# A nanobody at the strand edges of a dioxygenase

The starting design is a 124-residue nanobody that lays its CDR3 loop along the strands of a Pseudomonadota dioxygenase, with CDR1 and CDR2 alongside. Every structure and binding outcome here is predicted, and none has been measured.

Target, possibly one domain of the enzyme: MADLVLVLPSGRELELPYLGEPPHGDSFHSLTIDGAPLPGYLWGSHFVSTADSRYLAGDWMAEKFERKTIVIDISARRYLVLPKRVPGIRFHGLTLLGDGQRQIEGFEIEDSQGWMAF

Starting binder: QVQLVESGGGLVQAGGSLRLSCAASERTSSIYTMGWFRQAPGKEREFVAAIILSVGITDYADSVKGRFTISRDNNKNTISLQMNSLKPEDTAVYYCAADEGVVRGRSPGYYAHWGQGTQVTVSS

Structure prediction before any mutation:
């Protein structure tokens, strides 16, 4: 299995080194931004970014095998882990939407939320 | 909800040229990348070319590099594929593809949205 390359809308490339795959799951990868490693593991291959390349979202898991959705603020090197996984994500502005969700049903990114630094 | 419409396919002699176009006909502000795949009878769908709409960065399969050029229209979420020096081996149904994700890759599985395809036939 191979490393992933993300190409943000700005053209910035992020490499996600391959770490492994469990017997019945997708591959998982790591992420380092400006020398700072993101905790946990990025899962699978579906990652979306806001148009300004500031926010990145995708599947994530801690050291345990509970898959969740992460939102990463690349410029501030902070992240949010949503309470549960949101399947089929995409951004509409600063709103993260899952498959079949209307904008009112989405997760809107706000500065006041419980961001964790890394 | 994203609908992709291809055009420009047809029959052409070897050494000739064709230009394919693909337009997204609905709200596509979340579409990040668009590209082309092709499928010959009895074969798997294979990557041809892709472009990142925001910055114009391109990727090409080795088999078409130097002969095919993918381009974008900044105003319309429309891409084109200029196909020059065509060979009989280029005969296939050509599919437009699009996705919201930022993973760069050539696998059809990285693309969520597909057109109906347009036939390209290159006679010897």
């Amino acid at each position: 299995m191979a490393d992933l390359v993300l190409v943000l809308p700005s053209g910035r490339e992020l490499e996600l080194p391959y770490l492994g795959e469990p017997p019945h799951g997708d591959s998982f990868h790591s992420l380092t931004i400006d020398g700072a490693p993101l905790p946990g593991y990025l899962w699978g291959s579906h990652f979306v970014s806001t148009a300004d390349s500031r926010y990145l979202a995708g599947d994530w898991m801690a050291e345990k095998f509970e898959r969740k959705t992460i939102v990463i603020d690349i410029s501030a090197r902070r992240y949010l882990v949503l309470p549960k996984r949101v399947p089929g994500i995409r951004f509409h502005g600063l709103t993260l939407l899952g498959d079949g969700q209307r904008q009112i049903e989405g997760f809107e990114i706000e500065d006041s939320q419980g961001w964790m630094a890394f | 909800q994203v609908q992709l419409v291809e055009s420009g396919g047809g029959l052409v002699q070897a050494g000739g040229s064709l230009r394919l176009s693909c337009a997204a006909s609905e709200r596509t502000s979340s579409i990040y990348t668009m590209g082309w795949f092709r499928q010959a009878p009895g074969k798997e769908r294979e990557f041809v070319a892709a472009i990142i709409l925001s910055v114009g960065i391109t990727d090409y399969a080795d088999s078409v590099k130097g002969r095919f050029t993918i381009s974008r229209d900044n105003n319309k979420n429309t891409i084109s594929l200029q196909m020059n020096s065509l060979k009989p081996e280029d005969t296939a149904v050509y599919y437009c593809a699009a996705d919201e994700g930022v993973v760069r890759g050539r696998s059809p599985g990285y693309y969520a949205h597909w057109g109906q395809g347009t036939q390209v036939t290159v006679s010897s």

Numbering runs sequentially along each chain and follows no antibody scheme. In CDR3, binder V102 pairs backbone to backbone with target V7 and F47, and both it and V103 rest against target L6 and F47. Binder R104 pairs with the backbone of target V5, lies across target V7 and forms a salt bridge to target E13. Binder E100 and Y110 meet target R90 and S45, respectively.

From CDR1, Y32 hydrogen-bonds to the target backbone at V7 and L8. From CDR2, I52 touches target V7 and S54 bonds to the backbone of target P9. Each step below is compared with the parent, the best design up to that point.

## CDR3 and the target's S45–V48 stretch

Step 1 is V102→P, a large predicted regression from the parent. The binder no longer settles into a reliable pose. Valine pairs with the target through its backbone, so the likely cause is that proline lacks an amide hydrogen and restricts the chain's shape.

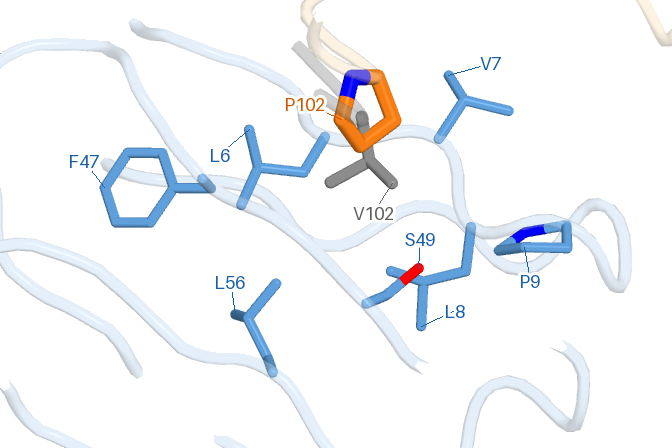
V102→P near target L6, V7 and F47, with the old side chain gray, the new one orange and target residues blue. These views use one predicted model apiece and draw its polar contacts as dashes; the description keeps to bonds found in a majority of the models.

With G109→R in place in step 2, the binder is predicted to outperform the parent. Neither residue holds a lasting contact with the target. Binder Y110 gains target L4 while binder E100 loses target R90, so the benefit may be indirect. This variant becomes the parent.

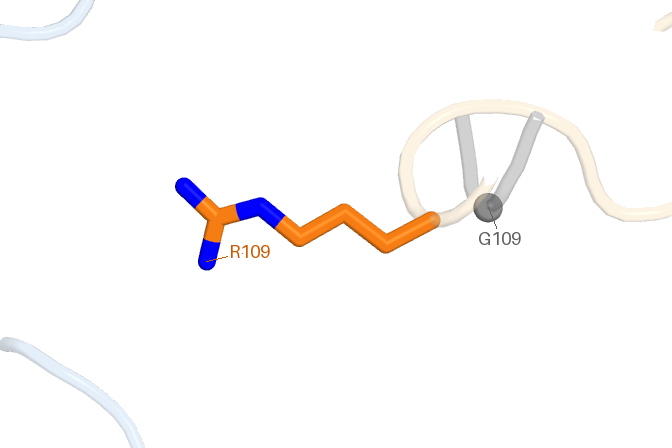
G109→R, with no target residue near enough to draw.

If G101→N is introduced, as in step 3, predicted binding is impaired. Glycine only brushes the target, whereas asparagine bonds to the backbone of target S45 and F47 and leans on H46. Binder Y110 loses target L4, but the contacts do not clearly explain the decline. The parent stays.

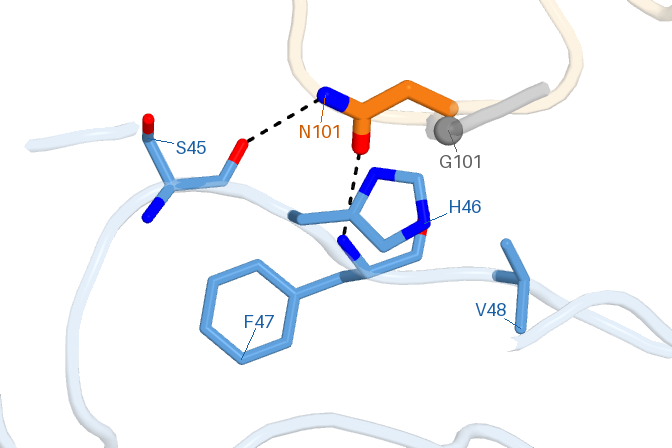
G101→N beside target S45, H46, F47 and V48.

Under T33→R + E100→D + G101→N in step 4, predicted affinity goes up. Binder N101 makes the same contacts as in step 3, R33 finds no stable partner, and D100 only skims the surface. Elsewhere, binder V55 gains target S10 and binder S54 engages target P9, while binder Y32 loses its bond to target L8, and binder S30 and Y110 ease off the target.

Since N101 alone is unfavorable, one or both accompanying mutations may help the loop accommodate it, but no single one can take the credit. All three pass into the new parent.

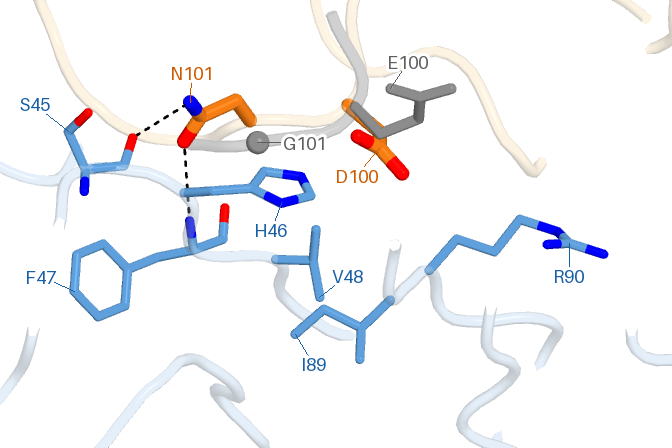
G101→N + E100→D near target S45, H46, F47 and R90.

## CDR1, CDR2 and CDR3 around target V7 and P9

Step 5 examines Y32→F + I52→L + I57→S, and modelled binding is greatly diminished. Binder F32 keeps target P9 but lacks the hydroxyl that bonds to the backbone of target V7. Binder L52 only grazes that valine, and S57 gives up a faint contact with target G11. These losses plausibly add up, and the parent stays.

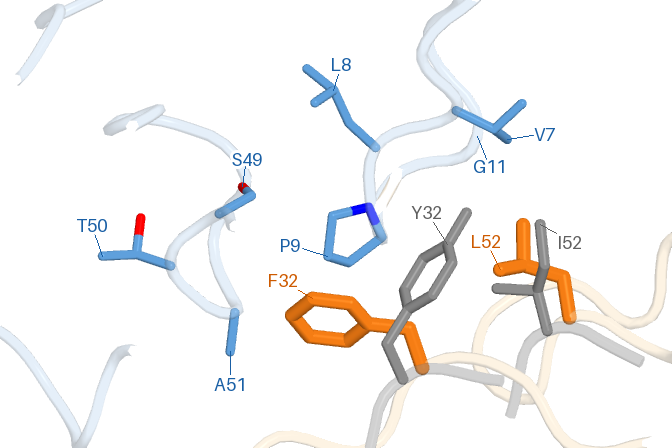
Y32→F + I52→L near target V7, L8, P9 and G11.

Against the target, step 6's Y32→R + I57→V + N101→R variant is predicted to perform far worse than the parent. It has no dependable pose. Two residues that bond to the target backbone become long, charged arginines, which may fit neither site. The set is dropped.

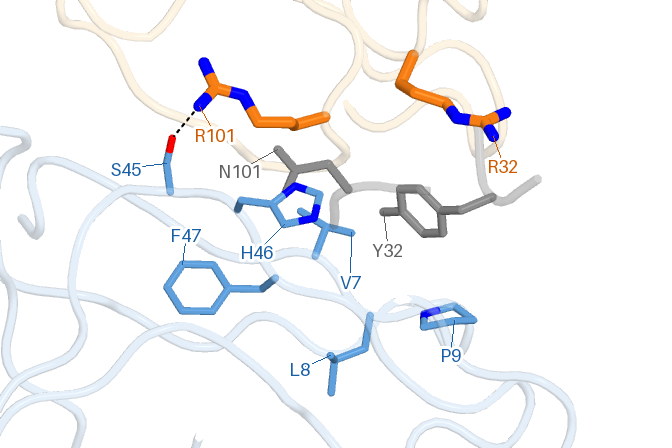
N101→R + Y32→R with target V7, P9, S45, H46 and F47.

Step 7, Y32→L + V102→Y + R104→W, is a severe computed regression and is discarded. No trustworthy placement emerges. The mutations remove the binder's Y32 hydroxyl and R104 charge, and two large rings could crowd the backbone pairing.

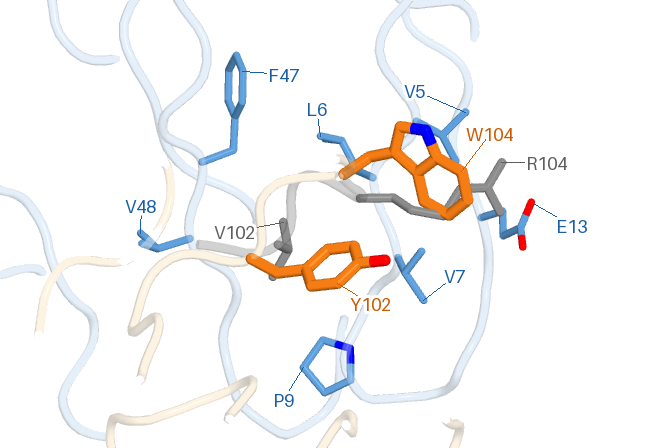
R104→W + V102→Y laid onto the parent's pose, near target V5, L6, V7, E13 and F47.

With Y32→G + V55→T + R109→M in place in step 8, the binder is expected to underperform the parent badly. Its position becomes uncertain. Glycine leaves no ring to cover target P9, a plausible cause, though the other mutations may contribute. None is kept.

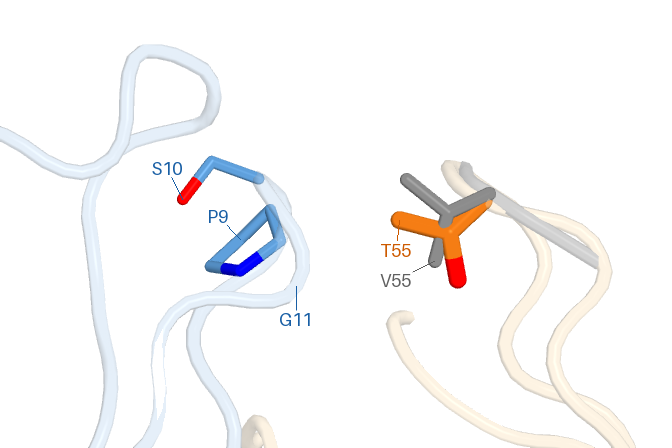
V55→T laid onto the parent's pose, beside target P9, S10 and G11.

If S29→K + Y32→K + R109→Y is introduced in step 9, the predicted verdict is heavy impairment, again with no clear pose. In the parent, binder S29 just reaches target F91 and H92, and binder R109 just reaches target S45. Losing the better-anchored Y32 is therefore the leading suspect. The parent carries on.

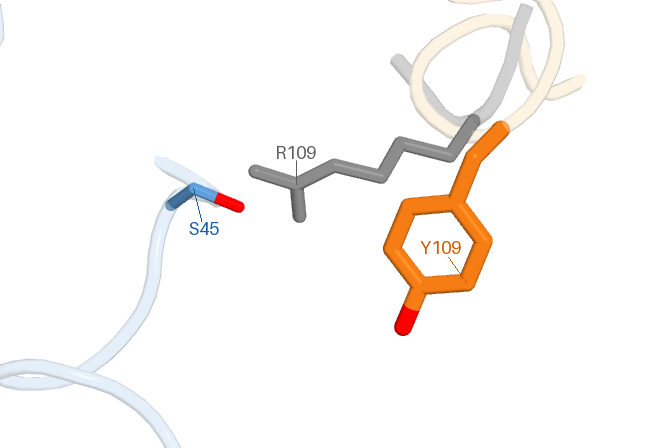
R109→Y laid onto the parent's pose, beside target S45.

## The backbone pairing at target V5, V7 and F47

Under R104→V + R109→A + Y110→N in step 10, computed affinity goes down. Binder V104 preserves the backbone pairing with target V5 and the packing against V5 and V7, but cannot form the salt bridge to target E13. Light contacts from binder positions 109 and 110 also vanish, so charge may be only part of the cost. The set is dropped.

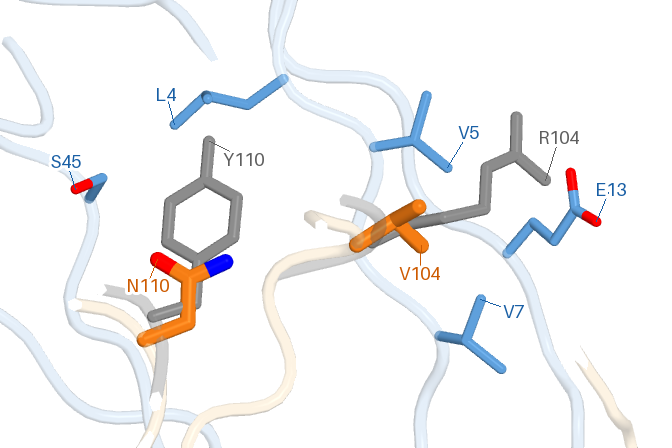
R104→V + Y110→N near target L4, V5, V7, E13 and S45.

Step 11 tests S54→E + D100→E + R104→G, and predicted binding is sharply diminished. The complex cannot be placed with confidence. Glycine removes the side chain that spans target V5, V7 and E13, and glutamate may be too large for serine's spot by target P9. The parent stays.

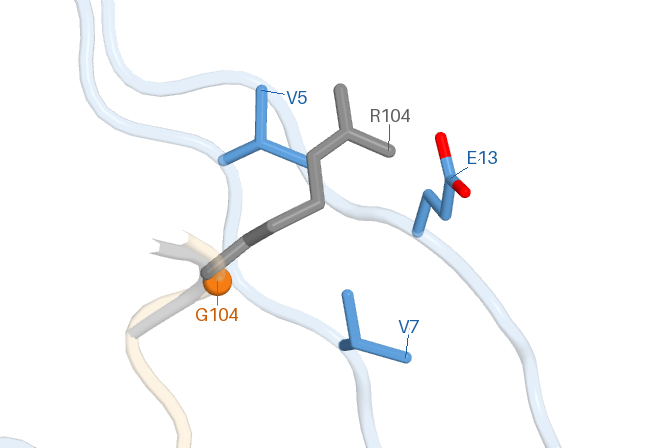
R104→G beside target V5, V7 and E13.

In step 12, the Y32→P + N101→S + V102→P variant is modelled as far worse than the parent and is set aside. It lacks a convincing pose, as V102→P alone does in step 1. That proline may be enough, although the bonding side chains at binder positions 32 and 101 are replaced too.

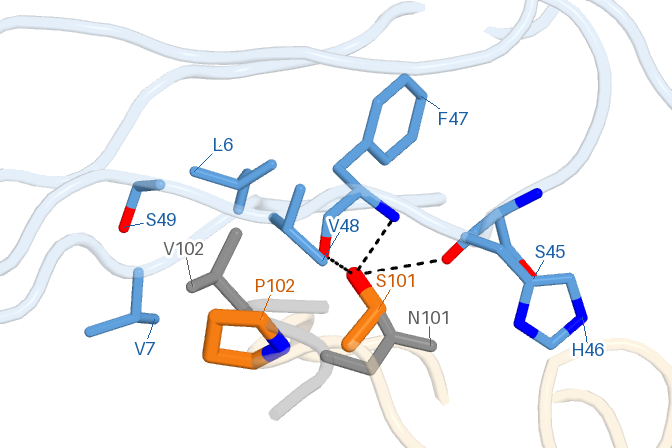
V102→P + N101→S near target L6, V7, S45, H46 and F47.

Step 13 is V102→L, a predicted regression from the parent. Leucine retains valine's backbone bonds and packing, and also reaches target V48 and S49. The extra contact brings no benefit, perhaps because β-branched valine better suits a strand conformation in this space. Valine stays.

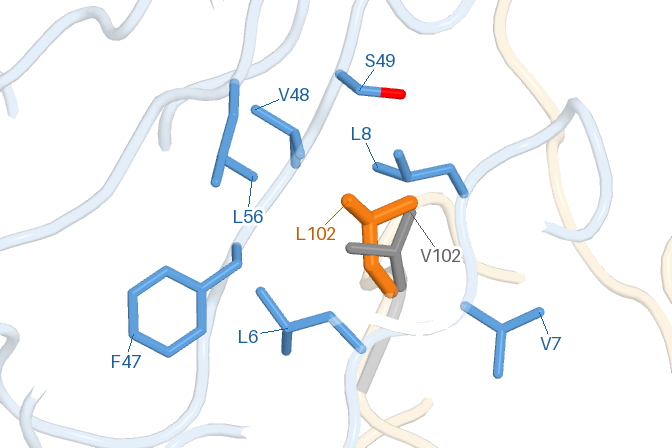
V102→L among target L6, V7, F47, V48 and S49.

## Polar side chains facing target E13, V7 and H46

With R104→S in place in step 14, the binder is predicted to fall far short of the parent. Serine still pairs with target V5 and touches it, but loses both the V7 packing and the E13 salt bridge. Valine keeps that packing in step 10's milder decline, which suggests that arginine's aliphatic stem matters as well as its charge. Arginine stays.

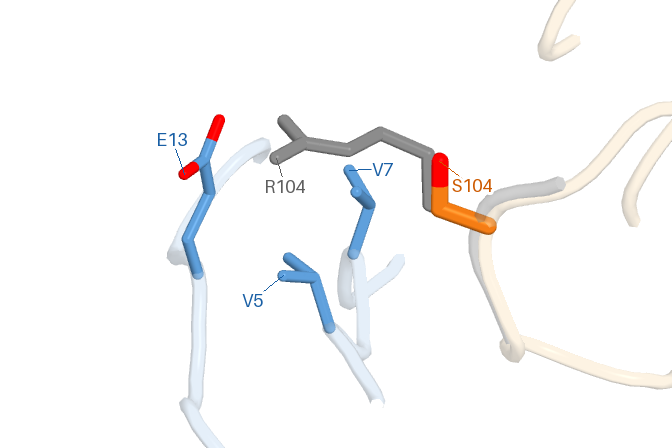
R104→S beside target V5, V7 and E13.

If Y32→F is introduced alone, as in step 15, predicted binding suffers. The ring still sits against target P9 and now against V7, but the hydrogen bond to the V7 backbone is gone. This points to the hydroxyl as useful, and step 5's larger drop suggests an added cost from its CDR2 mutations. Tyrosine stays.

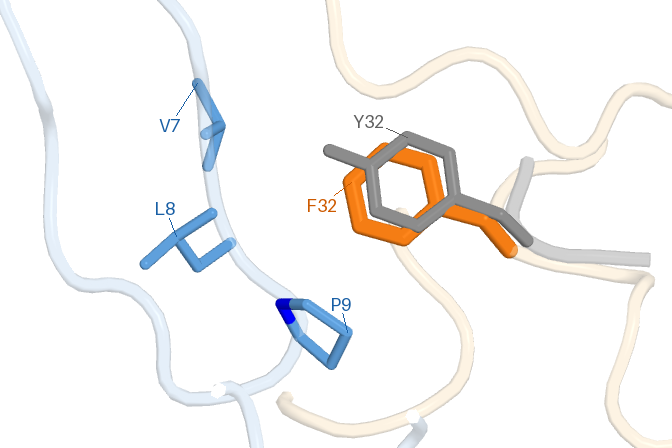
Y32→F beside target V7, L8 and P9.

Under N101→D in step 16, expected affinity goes down steeply. Aspartate keeps the bond to the backbone of target F47 and gains one to H46, but loses the bond to the S45 backbone. Asparagine's amide can donate a hydrogen bond to a carbonyl, whereas a carboxylate cannot and may be costly to bury here. Asparagine stays.

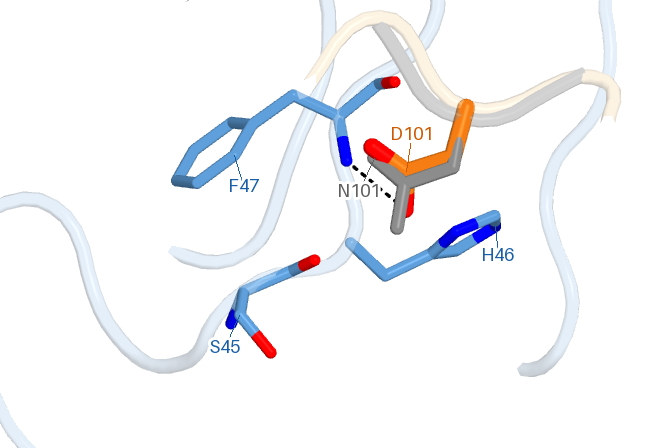
N101→D beside target S45, H46 and F47.

## The whole interface

The best design is the one from step 4, carrying T33→R + E100→D + G101→N + G109→R. It is predicted to bind far better than the start, with a confidently modelled interface.

Final binder: QVQLVESGGGLVQAGGSLRLSCAASERTSSIYRMGWFRQAPGKEREFVAAIILSVGITDYADSVKGRFTISRDNNKNTISLQMNSLKPEDTAVYYCAADDNVVRGRSPRYYAHWGQGTQVTVSS

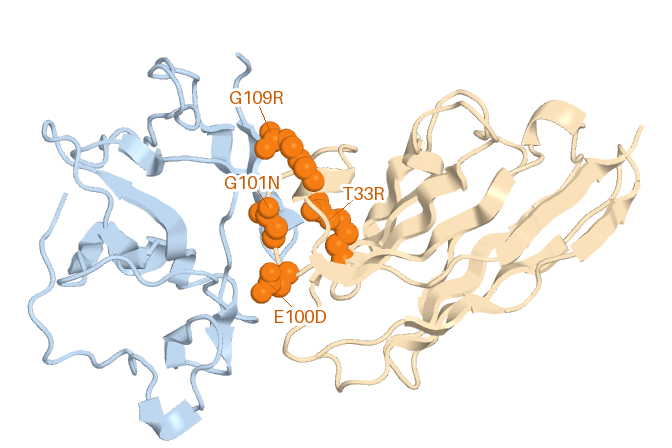
The final complex, with the target pale blue, the binder pale orange and side chains that differ from the start as orange spheres.

The predictions favor a CDR3 that pairs its backbone with target V5, V7 and F47, while binder V102 and V103 cover target L6 and F47. Binder position 102 does best with compact valine, and 104 with arginine, which offers both packing and a charge for target E13. At binder position 101 they favor asparagine over aspartate, though it improves on the glycine design only in company with R33 and D100. Arginine at 109 helps despite little direct contact.

Beside CDR3, they favor tyrosine at binder position 32, with its ring on target P9 and its hydroxyl bonded to the target backbone. Binder I52, S54 and V55 add contacts, though none is tested alone. The changes to avoid, by these predictions, are proline or extra bulk at binder position 102, a short neutral side chain at 104, a negative charge at 101 and loss of the hydroxyl at 32.